Student: The target is the Heme NO-binding domain-containing protein from Ferrimonas.

Target sequence: MQGIIFTEFLDLVDTAFGPEVTEALFDEVELPSGGSYTRVGNYDHEEIVSLVVALSDKVKTPVPELLYTYGYHLFPKLMDHYSGRMSGCKSCFEFLYAVENEIHTHVKKIHADAEVPTFEFPQNSAEVMEVIYNSPRGLADVAHGLIARCADHYNESLGIKMTDLSGDNKTRVSFLLTHQSA

Starting minibinder: GKIEEIIKLMEKLIKENPEVKEEAEEILKFIKENKNPNKEQLEEIYKKLKKIYRQFYSRDIVKIKRLIEKLIQ

Modelled complex:
């Protein structure tokens, strides 16, 4: 998992709940990285899961809600980080279609053992897109927040239907995106 | 006090994390030149710290952020 995900998550926790809460998370959670993250580094996704679970207990907010909120706030940070690769996209659908080749491929090029999700596009038309999110990490709620914010970035009104295809693990998830009538 | 603790944490950060040494030494120099900082100087220290935590985040960064926020209050 890319280090920008950790640095932006921890900064969001500081901003939303204060650095005392973030300190408590570091004291309560065993982290193989030692709790030190570089923006360009690569880390085990279980560290972000452990941090979010501890945060959920501490602030009494369900994990899916925290992950969605984080994804929603993360999108503009990723857009800034990847602006040179993604600036040609003119819609949420174009952006999502490009993510697999422009972001996930580059992360794996820099870190050959990087754990990144894969996207499949079984349906991709002007009015409807289906994105199949695949990851062993079960962090599809982050992807949900990212997609929702992507739609807002392009001033698009999209219906987003999330369906877990993996049973209860959220490791294979369908996002059915439909343009809403004006 | 809190300023002395921030200095110790910045020195630890430099020693343990050479990738942030240049930015952290800039902050340390500013603190050493302004050992009783007013609110405007504390806000400048926090702004300089942001250059670090946009690239690198750790337990020591969180402690420094907490200490600066307490001093600004």
């Amino acid at each position: 998992m890319q280090g920008i995900i950790f640095t932006e998550f921890l900064d969001l926790v500081d901003t939303a709940f204060g650095p005392e809460v973030t300190e408590a998370l570091f004291d309560e959670v065993e982290l193989p990285s030692g709790g030190s993250y570089t923006r360009v580094g690569n880390y085990d996704h279980e560290e972000i899961v452990s941090l979010v679970v501890a945060l959920s207990d501490k602030v009494k907010t369900p994990v899916p809600e925290l992950l969605y909120t984080y994804g929603y706030h993360l999108f503009p940070k990723l857009m800034d980080h990847y602006s040179g690769r993604m600036s040609g996209c003119k819609s949420c659908f174009e952006f999502l279609y490009a993510v697999e080749n422009e972001i996930h491929t580059h992360v794996k090029k820099i870190h050959a053992d990087a754990e990144v999700p894969t996207f499949e596009f079984p349906q991709n038309s002007a009015e409807v897109m289906e994105v199949i999110y695949n990851s062993p990490r079960g962090l599809a709620d982050v992807a949900h927040g990212l997609i929702a914010r992507c739609a807002d970035h392009y001033n698009e009104s999209l219906g987003i239907k999330m369906t877990d295809l993996s049973g209860d693990n959220k490791t294979r998830v369908s996002f059915l995106l439909t343009h809403q009538s004006a | 006090g809190k300023i002395e603790e921030i200095i110790k944490l910045m020195e630890k950060l430099i020693k343990e994390n050479p990738e942030v040494k240049e930015e952290a030494e800039e902050i340390l120099k500013f603190i050493k030149e302004n050992k009783n900082p007013n609110k405007e100087q504390l806000e400048e220290i926090y702004k300089k710290l942001k250059k670090i935590y946009r690239q690198f985040y750790s337990r020591d960064i969180v402690k420094i952020k907490r200490l600066i926020e307490k001093l600004i209050q």

All structures and binding effects here are computed predictions, not measurements.

What does changing the binder's valine 62 to alanine do?

Tutor: Predicted affinity falls. Val62, in helix 4, rests against the target's Pro19, Thr22, Glu23 and Phe26, whereas alanine only grazes target Asp14. Binder Arg59 and Lys65 lose contacts too. A lone methyl group is probably too small for this patch.

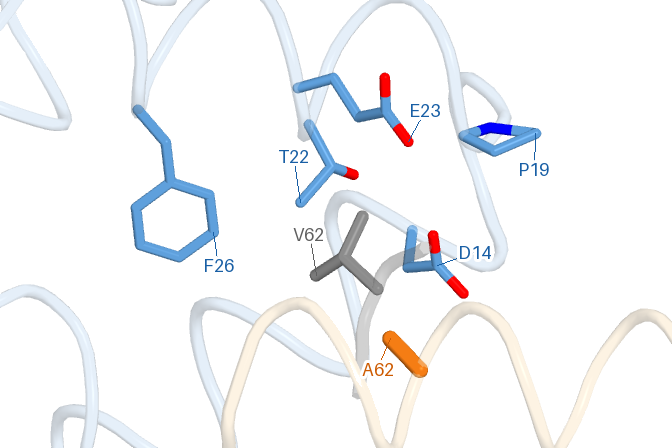
Valine 62 to alanine, with the old side chain gray, the new one orange, and target Asp14, Pro19, Thr22, Glu23 and Phe26 blue. Dashes in these pictures mark polar contacts in a single prediction; the text counts only contacts that most of the models share.

Student: What about phenylalanine 56 to asparagine, valine 62 to serine and lysine 65 to glutamine together?

Tutor: That gives a large predicted loss. The mutant cannot be placed reliably on the target, so its contacts are unknown. It gives up a loop ring lying against target Ser36 and Thr38, the nonpolar valine, and a helix 4 charge paired with target Asp11 and Asp14. Any of these could contribute.

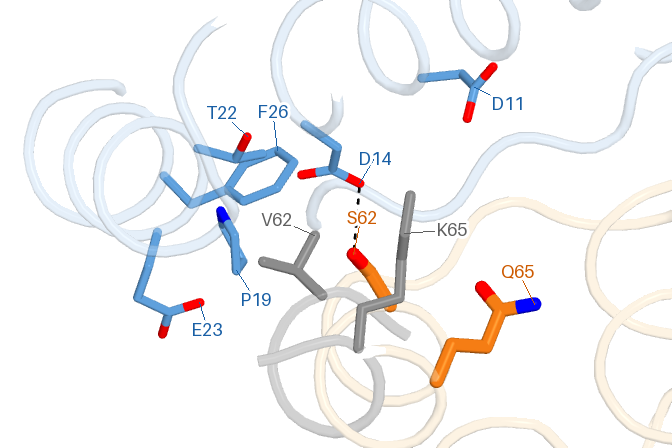
Valine 62 to serine and lysine 65 to glutamine, with target Asp11, Asp14, Pro19, Thr22, Glu23 and Phe26.

Student: And arginine 54 to tyrosine, serine 58 to threonine and valine 62 to isoleucine?

Tutor: This mutant scores far below the parent sequence, again with no dependable binding geometry. Originally, Arg54 in helix 3 makes a backbone hydrogen bond with target Arg39, and Ser58 in the loop touches target Ser36. Added bulk might spoil the fit, but the three effects cannot be separated here.

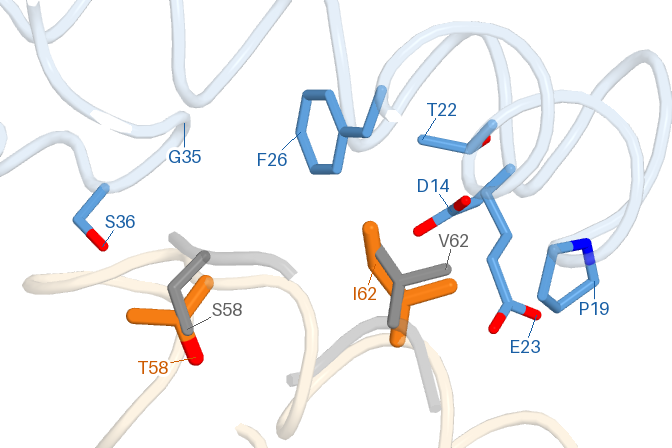
Valine 62 to isoleucine and serine 58 to threonine, with target residues including Pro19, Phe26 and Ser36.

Student: How do phenylalanine 56 to valine, arginine 59 to valine and glutamate 69 to tyrosine fare?

Tutor: The combination is inferior by the score. Val56 only skims the target's loop from Ser36 to Thr38. In helix 4, Val59 still touches target Phe26 but lacks arginine's hydrogen bond to its backbone, and Tyr69 loses glutamate's contact with target Pro19. Several small losses may add up.

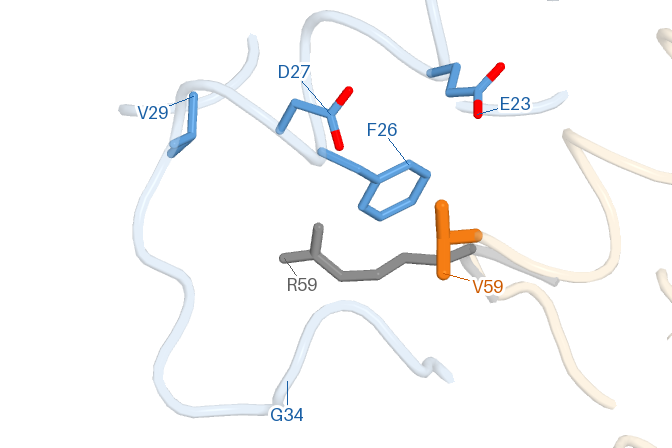
Arginine 59 to valine, with target Glu23, Phe26, Asp27, Val29 and Gly34.

Student: What happens with glutamine 55 to glutamate?

Tutor: Predicted affinity rises, and this mutant becomes the parent sequence. Both versions of this helix 3 residue form a main-chain hydrogen bond with the backbone of target Arg39, so the contacts alone don't explain the gain. Plausibly, a negative charge is welcome beside that arginine.

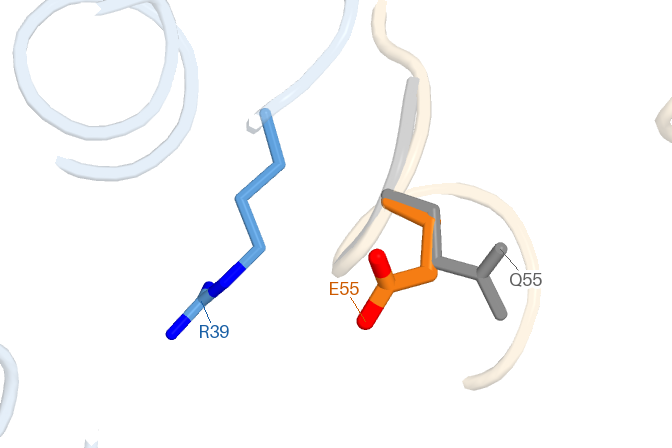
Glutamine 55 to glutamate, with target Arg39.

Student: And tyrosine 53 to valine?

Tutor: Predicted affinity is about level, so tyrosine stays. Either side chain leans from helix 3 onto target Asp11, and in the mutant, binder Tyr57 adds contacts with target Asp14 and Thr22. The ring at 53 seems dispensable.

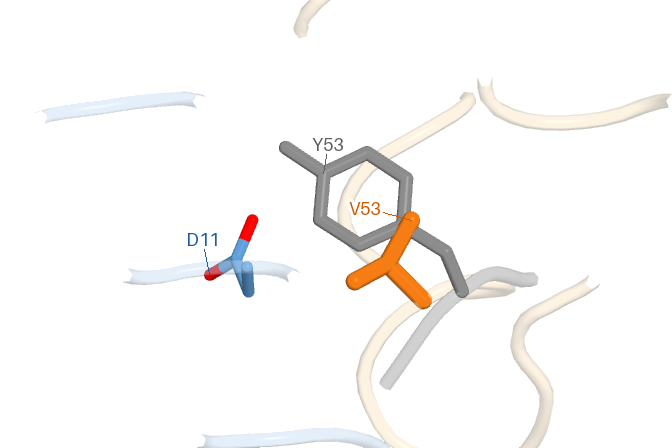
Tyrosine 53 to valine, with target Asp11.

Student: What about glutamate 55 to alanine, serine 58 to alanine and lysine 63 to arginine?

Tutor: Predicted affinity decreases sharply. Ala55 keeps the backbone bond to target Arg39, Ala58 still touches target Ser36, and Arg63 in helix 4 forms a salt bridge with target Glu23, which lysine hardly reaches. However, binder Lys65 loses its bridge to target Asp11, and binder Arg66 its packing against Glu23. Removing the charge at 55 may matter, though this mutant doesn't isolate it.

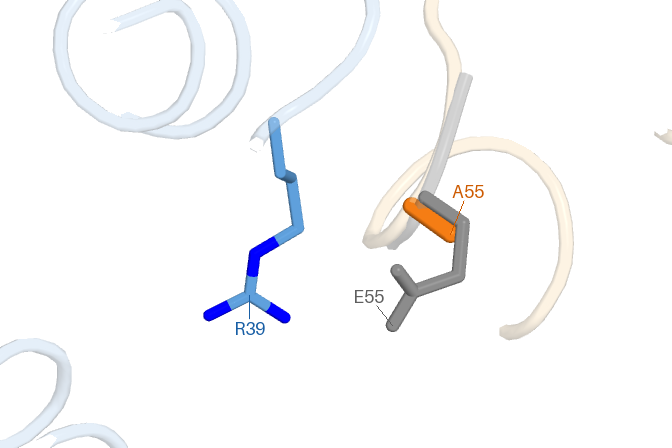
Glutamate 55 to alanine, with target Arg39.

Student: And arginine 54 to proline, glutamate 55 to leucine and lysine 63 to glutamate?

Tutor: The predicted loss is large. Pro54 drops the backbone bond to target Arg39, Leu55 keeps its own but carries no charge, and Glu63 brings a negative charge close to target Glu23. Proline can also distort a helix, so each replacement has a plausible cost.

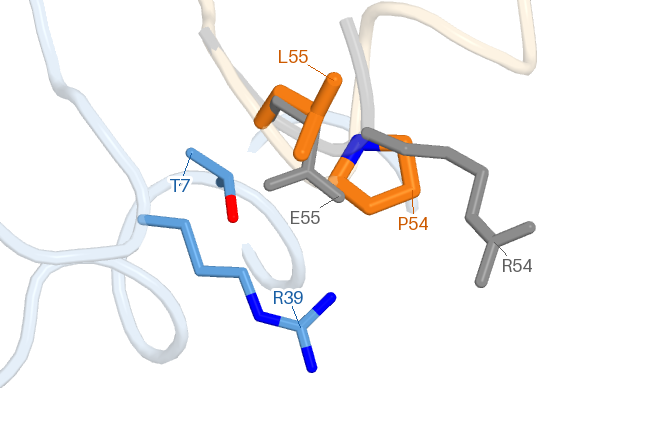
Glutamate 55 to leucine and arginine 54 to proline, with target Thr7 and Arg39.

Student: What does arginine 66 to valine do?

Tutor: It scores above the parent sequence and is carried forward. Arg66, in helix 4, lies against target Pro19, Glu20 and Glu23, forming a salt bridge with the last. Valine retains only the contacts with Pro19 and Glu20. A compact nonpolar group may suit the surface by the proline, and an exposed salt bridge often contributes little because water competes for both charges.

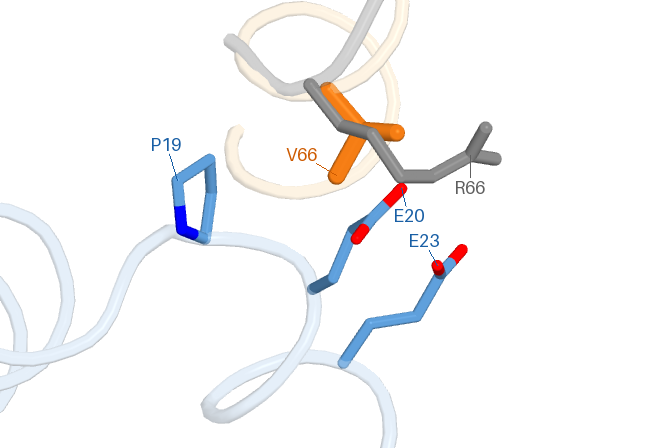
Arginine 66 to valine, with target Pro19, Glu20 and Glu23.

Student: How about tyrosine 57 to phenylalanine?

Tutor: Predicted affinity falls. This loop residue still nestles against target Leu10, Thr22 and Phe26 and pairs its backbone with target Tyr37. It even adds packing with target Thr7 and Asp14, but without the hydroxyl it cannot hydrogen-bond to Asp14. That is the likely cost, along with binder Lys65 losing its bridge to target Asp11.

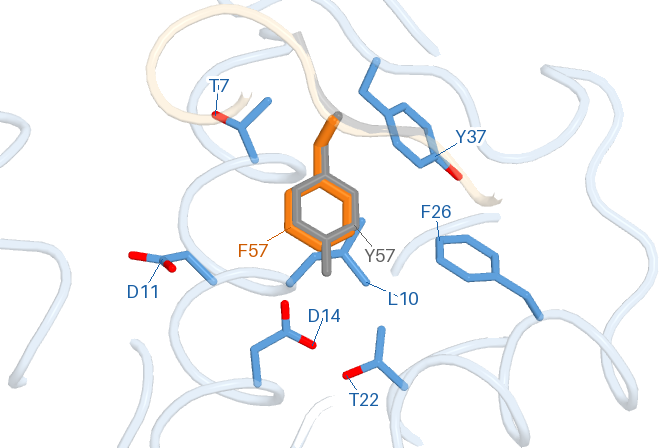
Tyrosine 57 to phenylalanine, with target residues including Leu10, Asp14, Thr22, Phe26 and Tyr37.

Student: And lysine 65 to leucine?

Tutor: That brings a predicted loss. Leucine keeps the contact with target Pro19 but forfeits the salt bridges to target Asp11 and Asp14. Binder Lys50 and Tyr53 pick up those acids, apparently without making up the difference. A positive charge seems to belong at 65.

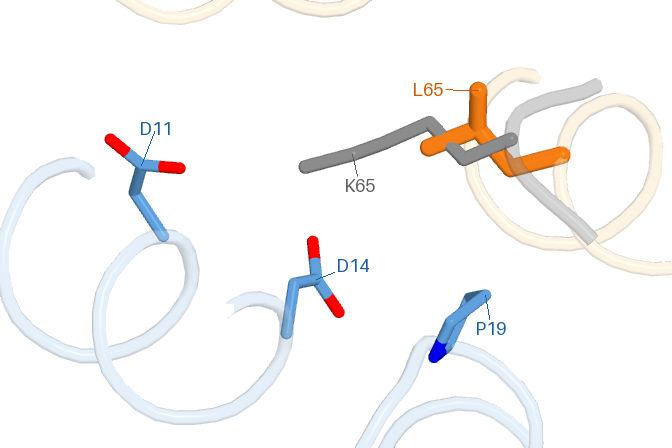
Lysine 65 to leucine, with target Asp11, Asp14 and Pro19.

Student: What comes of arginine 54 to glutamate?

Tutor: Predicted affinity hardly moves, and the parent sequence stays. The replacement removes a positive charge near target Arg39 and keeps the backbone hydrogen bond to it. Relieving that repulsion might be expected to help, but the sign of this charge seems to matter little.

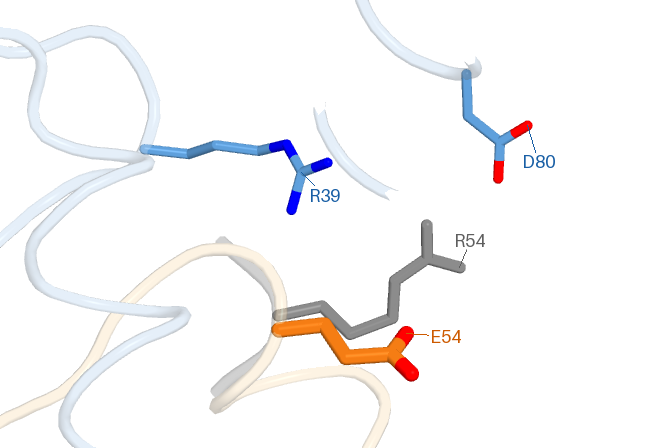
Arginine 54 to glutamate, with target Arg39 and Asp80.

Student: What about serine 58 to threonine alone?

Tutor: It scores about even with the parent sequence and isn't kept. Both residues touch target Ser36. This suggests that the earlier loss involving Thr58 owes more to Tyr54, Ile62 or the combination, although the parent sequence has since changed.

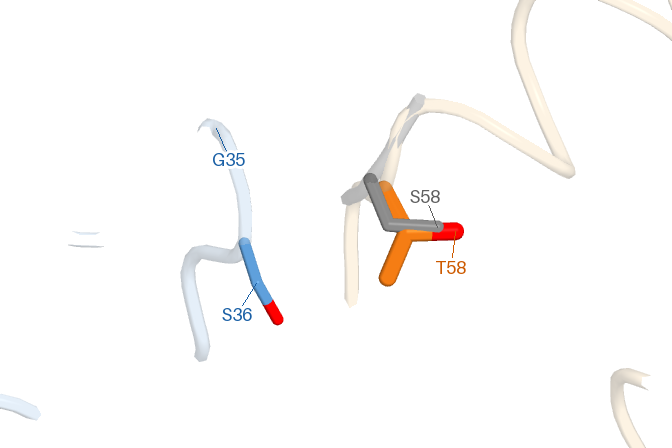
Serine 58 to threonine, with target Gly35 and Ser36.

Student: And lysine 63 to histidine?

Tutor: There is no clear predicted change, so lysine remains. Histidine lies against target Glu23 and hydrogen-bonds to it, where lysine only brushes it. A new hydrogen bond need not pay, perhaps because it replaces bonds to water.

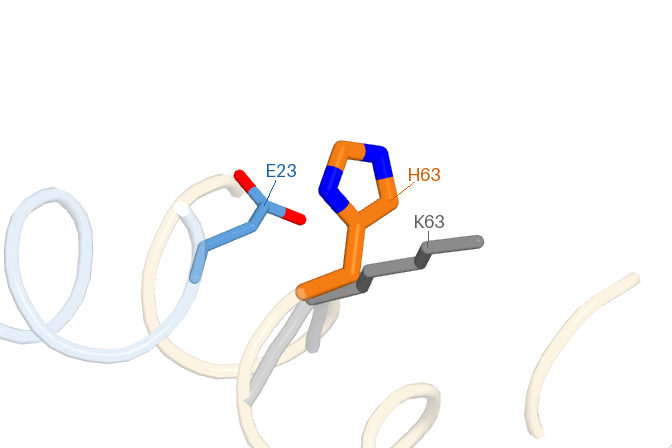
Lysine 63 to histidine, with target Glu23.

Student: How does isoleucine 45 to methionine fare?

Tutor: Predicted affinity is essentially unchanged, and isoleucine stays. Neither side chain at this helix 3 position makes lasting contact with the target, which fits a neutral exchange of nonpolar residues.

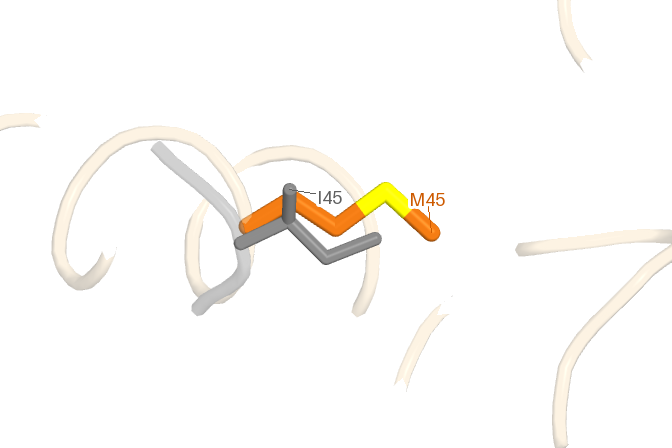
Isoleucine 45 to methionine, with no target residue near enough to draw.

Student: What about tyrosine 53 to methionine?

Tutor: This mutant is inferior by the score. Tyrosine now only grazes target Thr7 and Asp11, and methionine is similarly marginal beside target Asp11 and Asp14. Elsewhere, binder Tyr57 and Arg59 gain contacts, but binder Lys65 and Lys70 lose their bridges to target Asp11 and Glu20, respectively. Since valine is tolerated at 53, an indirect effect seems likelier than a need for the ring.

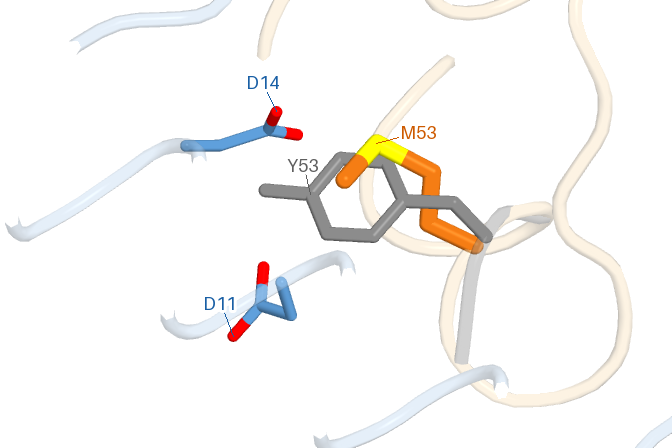
Tyrosine 53 to methionine, with target Asp11 and Asp14.

Student: And lysine 65 to serine?

Tutor: Predicted affinity decreases. Serine touches target Pro19, but the bridges to target Asp11 and Asp14 disappear, while binder Lys50 and Tyr53 again make new polar contacts. A small polar residue and a larger nonpolar one both fall short, which points to lysine's charge and reach.

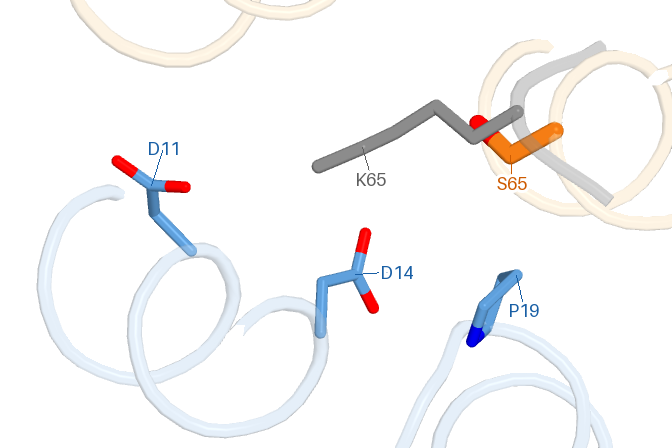
Lysine 65 to serine, with target Asp11, Asp14 and Pro19.

Student: What happens with tyrosine 46 to tryptophan, tyrosine 53 to serine and glutamate 69 to histidine?

Tutor: There is a predicted gain, and all three enter the parent sequence. Trp46 reaches from helix 3 to target Pro19, where tyrosine has no stable contact. His69 keeps the contact with Pro19 and adds packing and a hydrogen bond with target Glu20. Ser53, like tyrosine, scarcely meets the target.

Binder Lys50 also takes over the bridge to target Asp11 from Lys65 and hydrogen-bonds to target Thr15. Covering Pro19 more fully and removing an acid near Glu20 could both help, but no single replacement can take the credit.

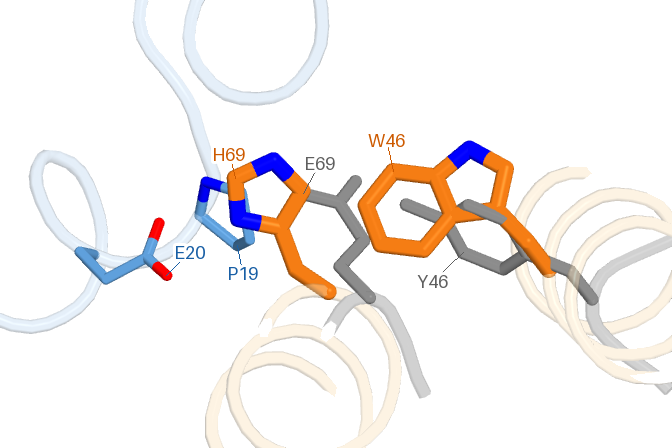
Glutamate 69 to histidine and tyrosine 46 to tryptophan, with target Pro19 and Glu20.

Student: Which design is best overall?

Tutor: That last mutant, which scores far above the start and has a confidently predicted interface. It carries tyrosine 46 to tryptophan, tyrosine 53 to serine, glutamine 55 to glutamate, arginine 66 to valine and glutamate 69 to histidine.

Final sequence: GKIEEIIKLMEKLIKENPEVKEEAEEILKFIKENKNPNKEQLEEIWKKLKKISREFYSRDIVKIKVLIHKLIQ

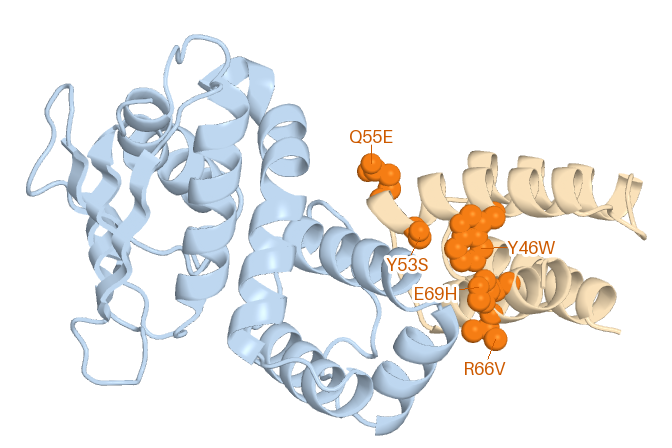
The whole final complex, with the target pale blue, the binder pale orange and the side chains that differ from the start as orange spheres.

Student: So what does this target want from a binder?

Tutor: The predictions favor tyrosine at binder position 57, with its ring against target Leu10, Thr22 and Phe26 and its hydroxyl bonded to target Asp14. They favor valines at 62 and 66 over the patch around target Pro19, and lysine at 65 to pair with Asp14.

Along the target's loop, the backbones of binder residues 55 and 57 bond to Arg39 and Tyr37. Glutamate is preferred at 55, and in the final model it also forms a salt bridge with Arg39. Binder Trp46, Ser53 and His69 are favored as a set, and the case for keeping binder Phe56 and Arg59 likewise rests on combined replacements.

The predictions argue against shrinking Val62, removing the hydroxyl of Tyr57, neutralizing Lys65 or placing methionine at 53. Combinations that make position 55 nonpolar also score far below their parent sequence. The single replacements at 45, 54, 58 and 63 make little predicted difference, even when one adds a hydrogen bond.